Designing a minibinder for the Zetavirus head-to-tail stopper

The site on the Zetavirus head-to-tail stopper mixes greasy side chains with charged ones across strands and loops. A binder has to cover the former while compensating any polar group it cuts off from water. Here a helical minibinder of 89 residues is mutated against that surface. The structures and binding outcomes are all computed, with no measured affinity behind them.

Target sequence: MLTTLRSPDLVHRLRPGTRVDGVGDTVRDWRTPERVRIPNATLEPVTSTATDGSVLIIESQRRLLIVGTFDLKATDRVEADGEVWRVDGVPAVRRGLITGTHTAVKLERIEAR

Starting binder, which has no reliably predicted placement on the target: SELREAARRLLEEYNVQPEMLAEVKAEAGRNPARAARLMESAMIIDRYIEYLIRKGASLEELRSFIEKAATLTIEEAGEIARRALEAEQ

Computed backbone of the complex, before any changes:
Amino acid sequence: MLTTLRSPDLVHRLRPGTRVDGVGDTVRDWRTPERVRIPNATLEPVTSTATDGSVLIIESQRRLLIVGTFDLKATDRVEADGEVWRVDGVPAVRRGLITGTHTAVKLERIEAR
Amino acid sequence: SELREAARRLLEEYNVQPEMLAEVKAEAGRNPARAARLMESAMIIDRYIEYLIRKGASLEELRSFIEKAATLTIEEAGEIARRALEAEQ
Repeated sequence: MLTTLRSPDLVHRLRPGTRVDGVGDTVRDWRTPERVRIPNATLEPVTSTATDGSVLIIESQRRLLIVGTFDLKATDRVEADGEVWRVDGVPAVRRGLITGTHTAVKLERIEAR
Repeated sequence: SELREAARRLLEEYNVQPEMLAEVKAEAGRNPARAARLMESAMIIDRYIEYLIRKGASLEELRSFIEKAATLTIEEAGEIARRALEAEQ
């Protein structure tokens, strides 16, 4: 089982609260999100292969790898590397014979506007 | 399952699983970006082994792949696994 590839990164889950808006609907509230350390997490580059065979790093994306499982939803955000990232897709739990139990998910940087 | 347990034993017997873990760990200290690519290759190899188990491959087919992977780099074994999975389509 892979217990760690390297020293874990400092990674936090941001989970929104809820509030009632001006028309009475319940909406997500990002003003004071619940912030919880994700233990045993590493943030890895996402790469692609160009048509000439060279490897390109996609700076707006990261792969989050967590040893074991963690309560992470597609609607959560992730804080790491001084940035805030949205969860891209549903975190996948795998039980590999070589790689062991781990959770993998792609992250996309939230653009400041 | 019985075939999944056989795969686990073969990966240990041919030293595939321990050597891949050791290589990824060593590379993580030197070149984290390459270590991530090696880990991705290992995950693809895992997916192909799971595919063989789910389709009910023979013990000989499973052993043949694991034995071959023991003679290859992680990247080479991962590429074979990737192409085999793509041929599914």

1. How is the predicted favourability of binding affected by Gln17Trp, Val24Ile, Met39Tyr and Ala42Gln? It goes down. The first two mutations enlarge side chains in the binder's helix 2, and the others add polar groups to helix 3. Neither design docks convincingly, so contacts cannot explain the difference. The starting design remains the current lead.

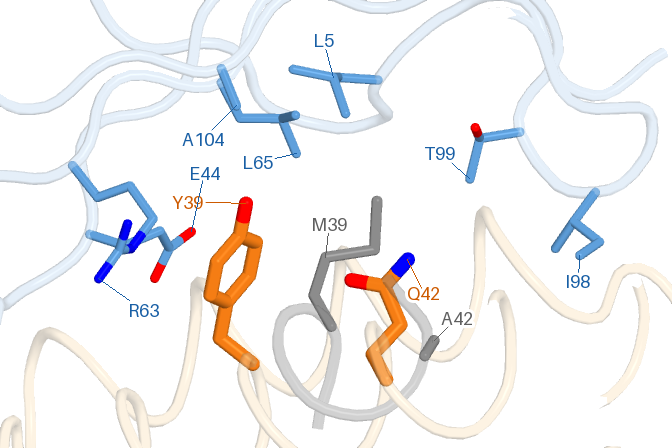
Met39Tyr and Ala42Gln with the target's Leu65, Ile98 and Thr99, with old side chains gray, new ones orange and target residues blue. Dashes in these pictures mark polar contacts in a single prediction; the discussion ignores those that don't recur across predictions.

2. Hypothetically, would Arg8Trp, Ala42Met, Met43Glu and Ile45Met make binding worse or better? Better, as modelled, and a defined interface appears. From helix 3, Met42 and Met45 rest against the target's Ile98, with Met42 also reaching its Thr99, while Glu43 forms a salt bridge to the target's Arg63. Trp8 in helix 1 grazes the target's Leu97. Covering a greasy loop beside a charge pair is plausibly useful, though no single mutation can be credited. All four are kept.

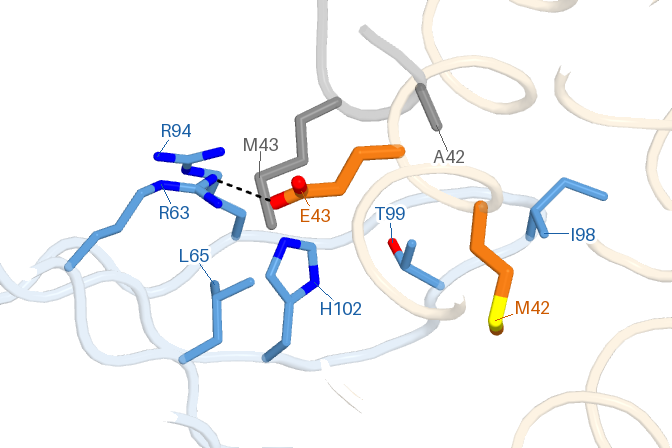
Met43Glu and Ala42Met with the target's Arg63, Ile98 and Thr99.

3. Would Pro32Leu hurt how the binder sticks? No, it is predicted to help greatly. At the start of helix 3, proline leans on the target's Pro8. Leucine instead nestles against the target's Asp9, Val11, Thr42 and Leu43, and its backbone hydrogen-bonds to Asp9. The gain probably reflects a longer hydrophobic side chain, together with an amide hydrogen that proline lacks. This variant becomes the current lead.

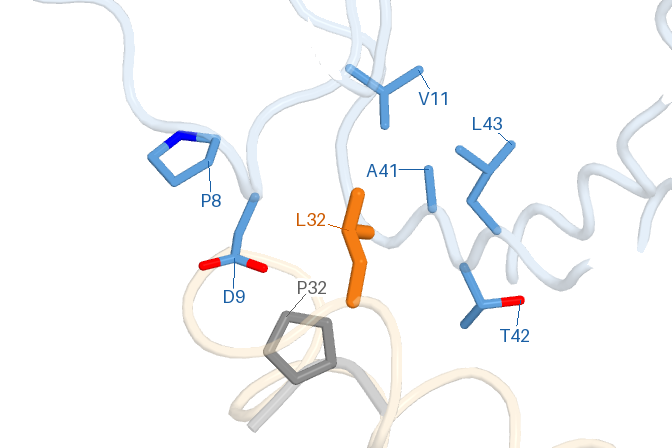
Pro32Leu with the target's Pro8, Asp9, Val11, Thr42 and Leu43.

4. Should Asn15Gly be considered a downgrade from the current lead? Yes, a large predicted downgrade, and the binder loses its defined placement. Asn15 lies in the loop between the binder's first two helices and makes no lasting contact with the target, so the contacts leave this result unexplained. Asparagine stays.

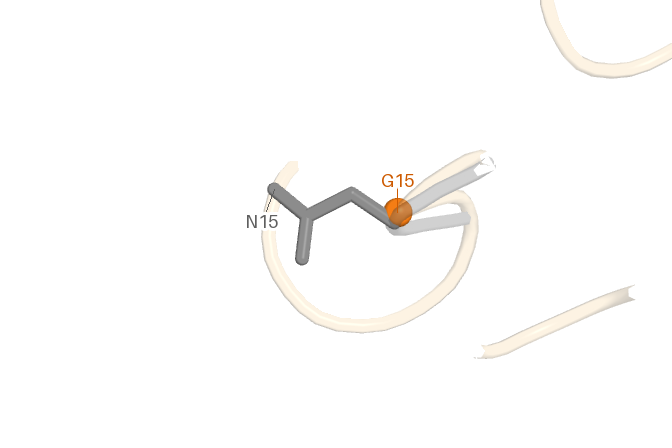
Asn15Gly laid onto the earlier pose, with no target residue near enough to draw.

5. What happens to the computed favourability of binding with Leu21Arg, Ala28Asp, Asp46His and Ile49Val? It falls sharply, and no reliable complex emerges. In the current lead, Asp46 of helix 3 hydrogen-bonds to the backbone of the target's Leu97, Ile98 and Thr99, and to the Thr99 side chain, a pattern histidine is unlikely to reproduce. Ile49 covers the target's Leu97 and Ile98, Leu21 in helix 2 covers its Val67 and Thr99, and the loop residue Ala28 meets its Asn40. Shortening the first and charging the other two could also contribute. The variant is dropped.

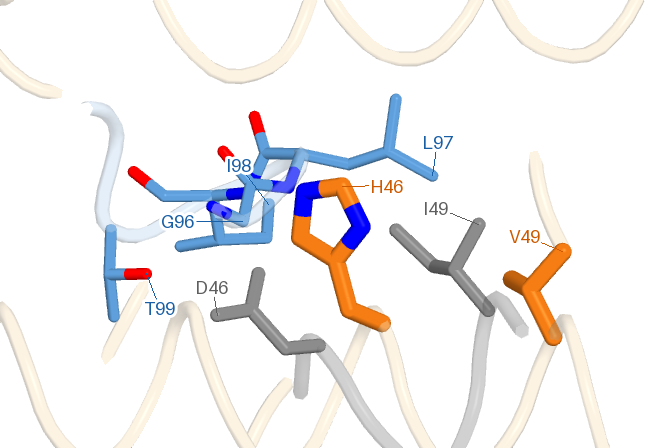
Asp46His and Ile49Val laid onto the earlier pose, with the target's Leu97, Ile98 and Thr99.

6. Would Met39Lys make the modelled binding worse or better? Far worse, with no settled docking. Met39, in helix 3, lies against the target's Leu65, Thr99 and His102. Lysine is similarly long and flexible, which suggests that the trouble is its charge, costly to remove from water at a partly hydrophobic spot. Methionine is retained.

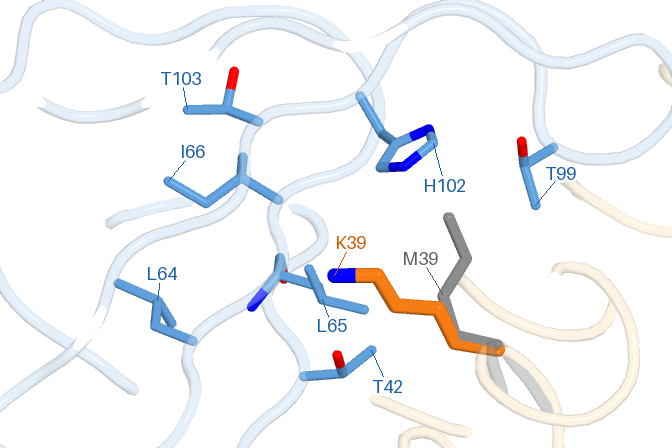
Met39Lys laid onto the earlier pose, with the target's Leu65, Thr99 and His102.

7. Would Trp8Leu, Lys25Leu, Glu40Asn and Asp46Ser hurt binding? Yes, they are predicted to hurt badly, leaving the placement uncertain. Serine is shorter than Asp46 and uncharged, so it probably cannot sustain the hydrogen bonds to the target's loop. The variant also replaces Trp8, which lies on the target's Leu97, and Lys25 of helix 2, which touches its Asn40 and Val67. Removing the charge of Glu40, in helix 3, might ease repulsion from the target's Glu44, but any benefit is hidden. None is kept.

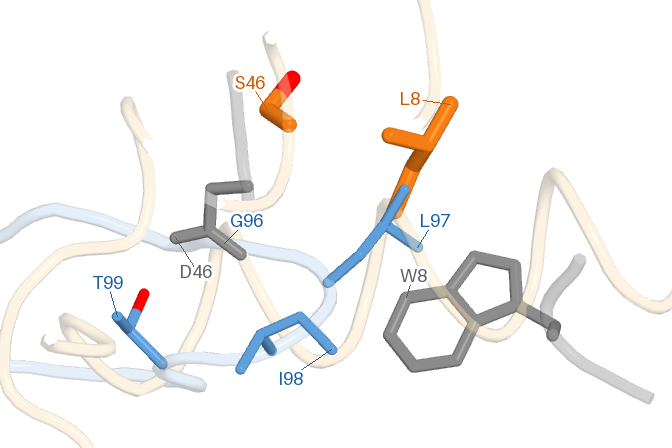
Asp46Ser and Trp8Leu laid onto the earlier pose, with the target's Gly96 through Thr99.

8. Is the variant with Arg4Val, Val16Tyr, Ala28Met and Glu43Tyr a downgrade? Yes, a steep one in the prediction, and the binder docks differently. Tyr43 lies against the target's Arg94, in place of the salt bridge to its Arg63. Met28 only brushes the target's Thr99, where alanine met its Asn40. Positions 4 and 16, in helices 1 and 2, lose faint contacts with the target's Leu97 and Ile98. The missing charge pair may contribute to the shift. The current lead stands.

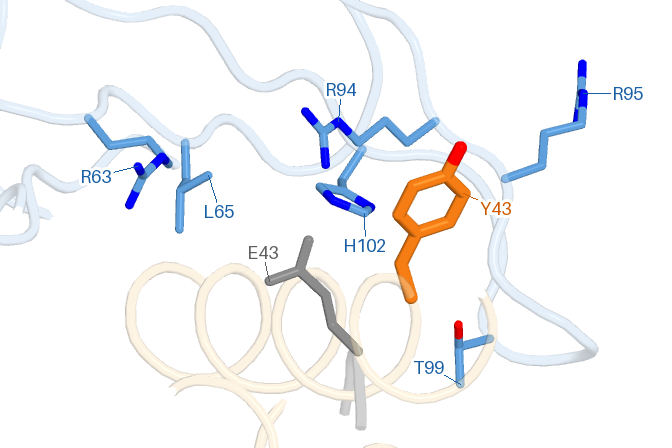
Glu43Tyr with the target's Arg63, Leu65 and Arg94.

9. How do Gln17Ser, Arg30Tyr, Asn31Arg and Ile49Tyr affect the expected favourability of binding? It drops a long way, and the binder sits in another arrangement. Ser17, in helix 2, loses glutamine's hydrogen bond to the backbone of the target's Leu97. In the binder's loop, Tyr30 gives up a light touch on the target's Asp9, while Arg31 skims that residue and the target's Leu43 and Glu44. Tyr49 still covers the target's Leu97 and Ile98, so retaining that contact is apparently not enough. These mutations are discarded.

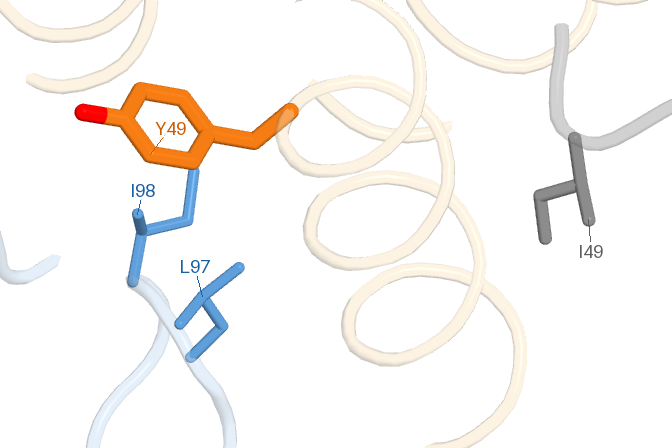
Ile49Tyr with the target's Leu97 and Ile98, the old binder laid onto the new pose.

10. Hypothetically, is binding worse or better with Lys25His, Arg30Ser, Leu32Val and Ala35Ile? Much worse by prediction, without a dependable complex. Valine may be too short to fill Leu32's place by the target's Val11 and Leu43, while isoleucine may crowd the target's Thr42, which Ala35 of helix 3 already touches. The contacts of Lys25 with the target's Asn40 and Val67, and of Arg30 with its Asp9, are also at stake. Nothing carries forward.

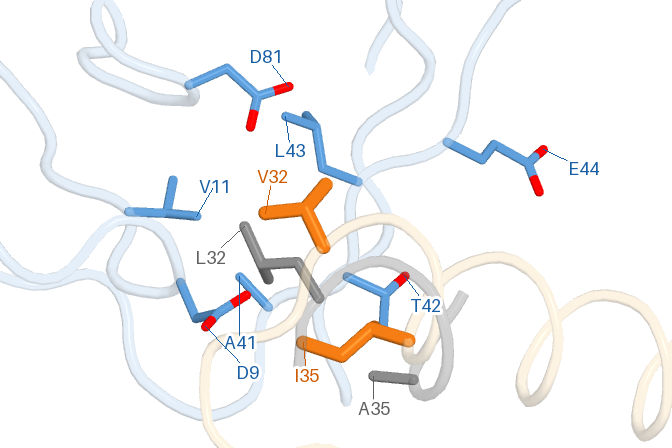
Leu32Val and Ala35Ile laid onto the earlier pose, with the target's Val11, Thr42 and Leu43.

11. Would Arg30Asn hurt the binder's grip? Yes, it is predicted to hurt severely, and the docking becomes unreliable. Arg30 only grazes the target's Asp9 from the loop before helix 3. Lost attraction between opposite charges is one possibility, but so slight a contact hardly explains the size of the effect. Arginine stays.

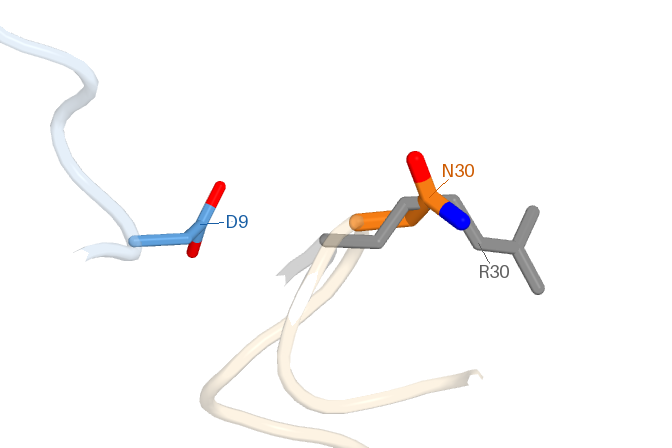
Arg30Asn laid onto the earlier pose, with the target's Asp9.

12. Do Leu21Phe, Lys25Arg, Arg30Tyr and Glu50Gln amount to a downgrade? Yes, a major computed downgrade, with no clear placement. Leu21 and Lys25 both lie against the target's Val67, and their bulkier replacements may fit poorly despite similar chemistry. Arg30 is replaced again, and Glu50 in helix 3 had only a marginal contact with the target's Leu97. The causes cannot be separated, and the current lead is unchanged.

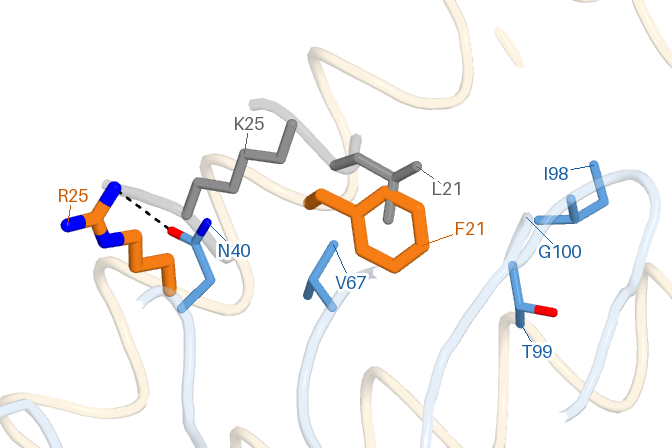
Leu21Phe and Lys25Arg with the target's Asn40, Val67 and Thr99.

13. Where does the predicted favourability of binding go with Lys25Arg, Gly29Ser, Leu32Pro and Ala36Thr? Far down, and the complex is no longer well defined. Restoring proline undoes the gain of the third variant, presumably sacrificing leucine's packing and backbone hydrogen bond. The other mutations add bulk where Lys25 meets the target's Asn40 and Val67, where the loop's Gly29 skims its Asp9 and Arg37, and where Ala36 of helix 3 meets its Glu44. The variant is set aside.

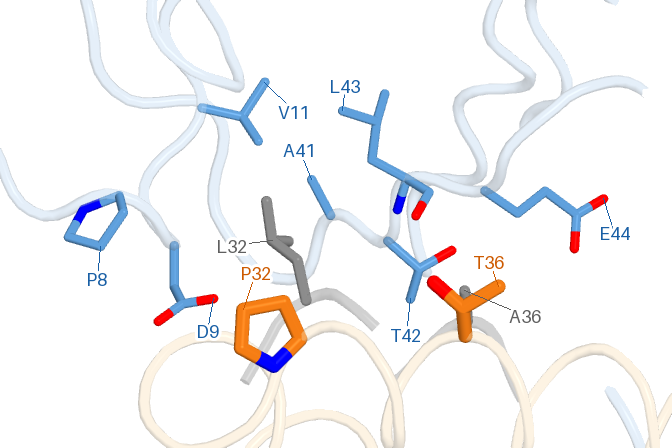
Leu32Pro and Ala36Thr laid onto the earlier pose, with the target's Asp9, Val11 and Glu44.

14. Would Asn15Gly, Ala33Pro, Lys55Arg and Ala69Val make binding worse or better? Far better, according to the prediction. None of these positions had a lasting target contact, and now only Pro33 brushes the target's Asp9. Elsewhere, the binder's Leu11 gains the target's Ile98, and Met39 takes over from Ala35 against its Thr42. Proline may steady the start of helix 3, but the contacts say little about Arg55 in that helix or Val69 in helix 4. Asn15Gly was harmful alone, so its effect seems to depend on context. All four enter the current lead.

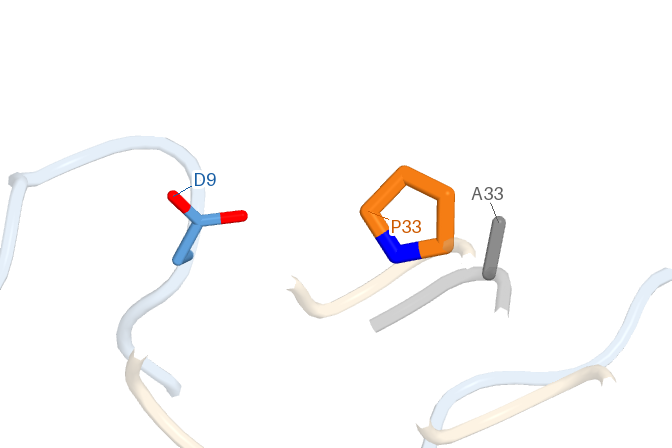
Ala33Pro with the target's Asp9.

15. Would Lys25Ser, Met39Asn, Glu43Trp and Met45Phe hurt binding? Yes, heavy damage is predicted, and no trustworthy pose remains. Short, polar asparagine is a poor substitute for Met39 against the target's Thr42, Leu65, Thr99 and His102, and tryptophan cannot form a salt bridge with its Arg63. Serine probably falls short of the target's Val67, while phenylalanine changes the shape presented to its Ile98. All are rejected.

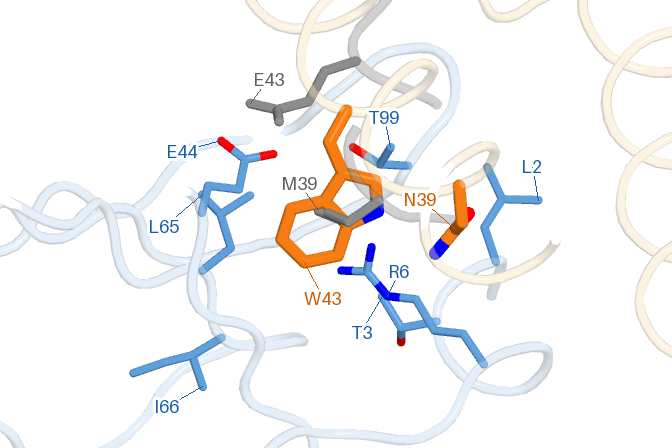
Glu43Trp and Met39Asn with the target's Glu44, Leu65 and Thr99.

16. Should Asn31Leu, Leu32Lys, Glu40Arg and Met45Leu count as a downgrade? Yes, a large one as modelled, with the docking unresolved. Lysine brings a charge to where Leu32 meets the target's Val11 and Leu43, and leucine may not follow Met45's fit on its Ile98. Asn31 and Glu40 only skim the target's Asp9 and Glu44, respectively. Arg40 could in principle pair with that glutamate, yet does not rescue the set. The current lead holds.

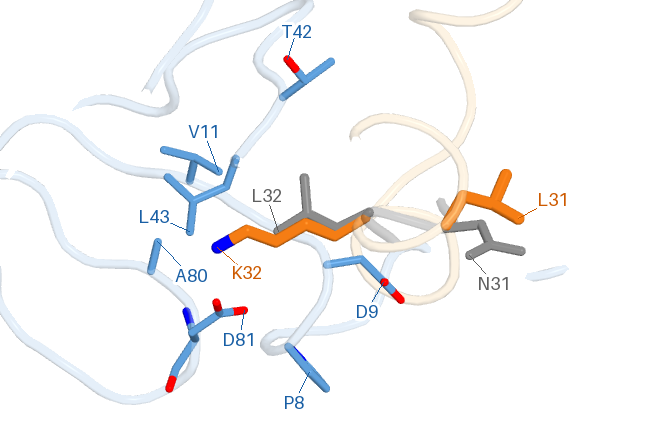
Leu32Lys and Asn31Leu laid onto the earlier pose, with the target's Asp9, Val11 and Leu43.

17. How is the computed favourability of binding affected by Pro33Asp, Ala36Val, Glu40Met and Glu43Phe? It declines steeply, and the binder finds no convincing position. Phenylalanine removes Glu43's salt bridge to the target's Arg63, and Asp33 puts a negative charge near its Asp9. Valine may crowd the target's Glu44, which Ala36 touches. Removing the binder's two glutamates near that residue evidently does not compensate. The variant is not kept.

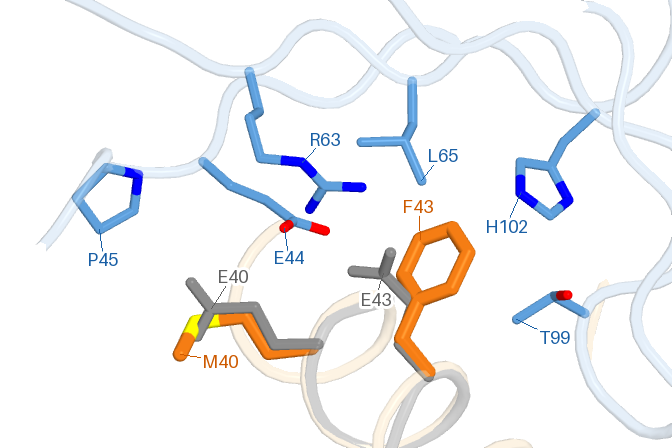
Glu43Phe and Glu40Met laid onto the earlier pose, with the target's Glu44, Arg63 and Leu65.

The best design is variant 14, predicted to bind far better than the start and through a confidently modelled interface: SELREAAWRLLEEYGVQPEMLAEVKAEAGRNLPRAARLMESMEIMDRYIEYLIRRGASLEELRSFIEKVATLTIEEAGEIARRALEAEQ

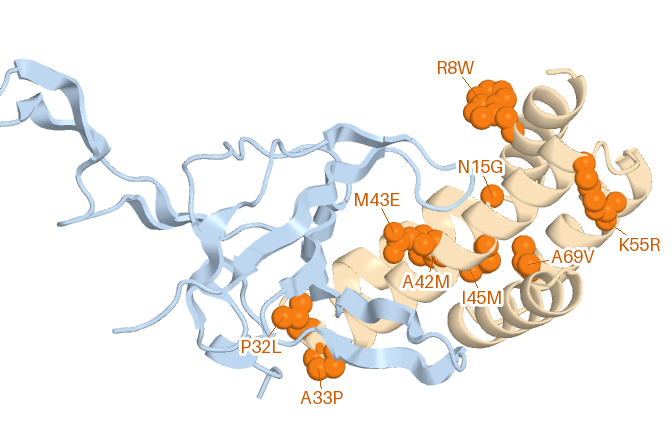
The final complex, with the target pale blue, the binder pale orange and side chains that differ from the start as orange spheres.

What does this target want from a binder? The predictions favor hydrophobic cover for its Leu97 and Ile98, supplied by the binder's Trp8, Leu11, Met42, Met45 and Ile49, with Asp46 and Gln17 hydrogen-bonding to the same loop's backbone. They favor an acid at binder position 43 for the target's Arg63, and Leu21 and Lys25 against its Val67. Single mutations give the clearest support to leucine at binder position 32, uncharged methionine at 39 and, less explicably, arginine at 30.

The predictions disfavor proline at binder position 32 and lysine at 39. More tentatively, since these mutations come in groups, they argue against replacing Asp46, putting aromatic rings at 43, or enlarging the closely fitting alanines at 28 and 36.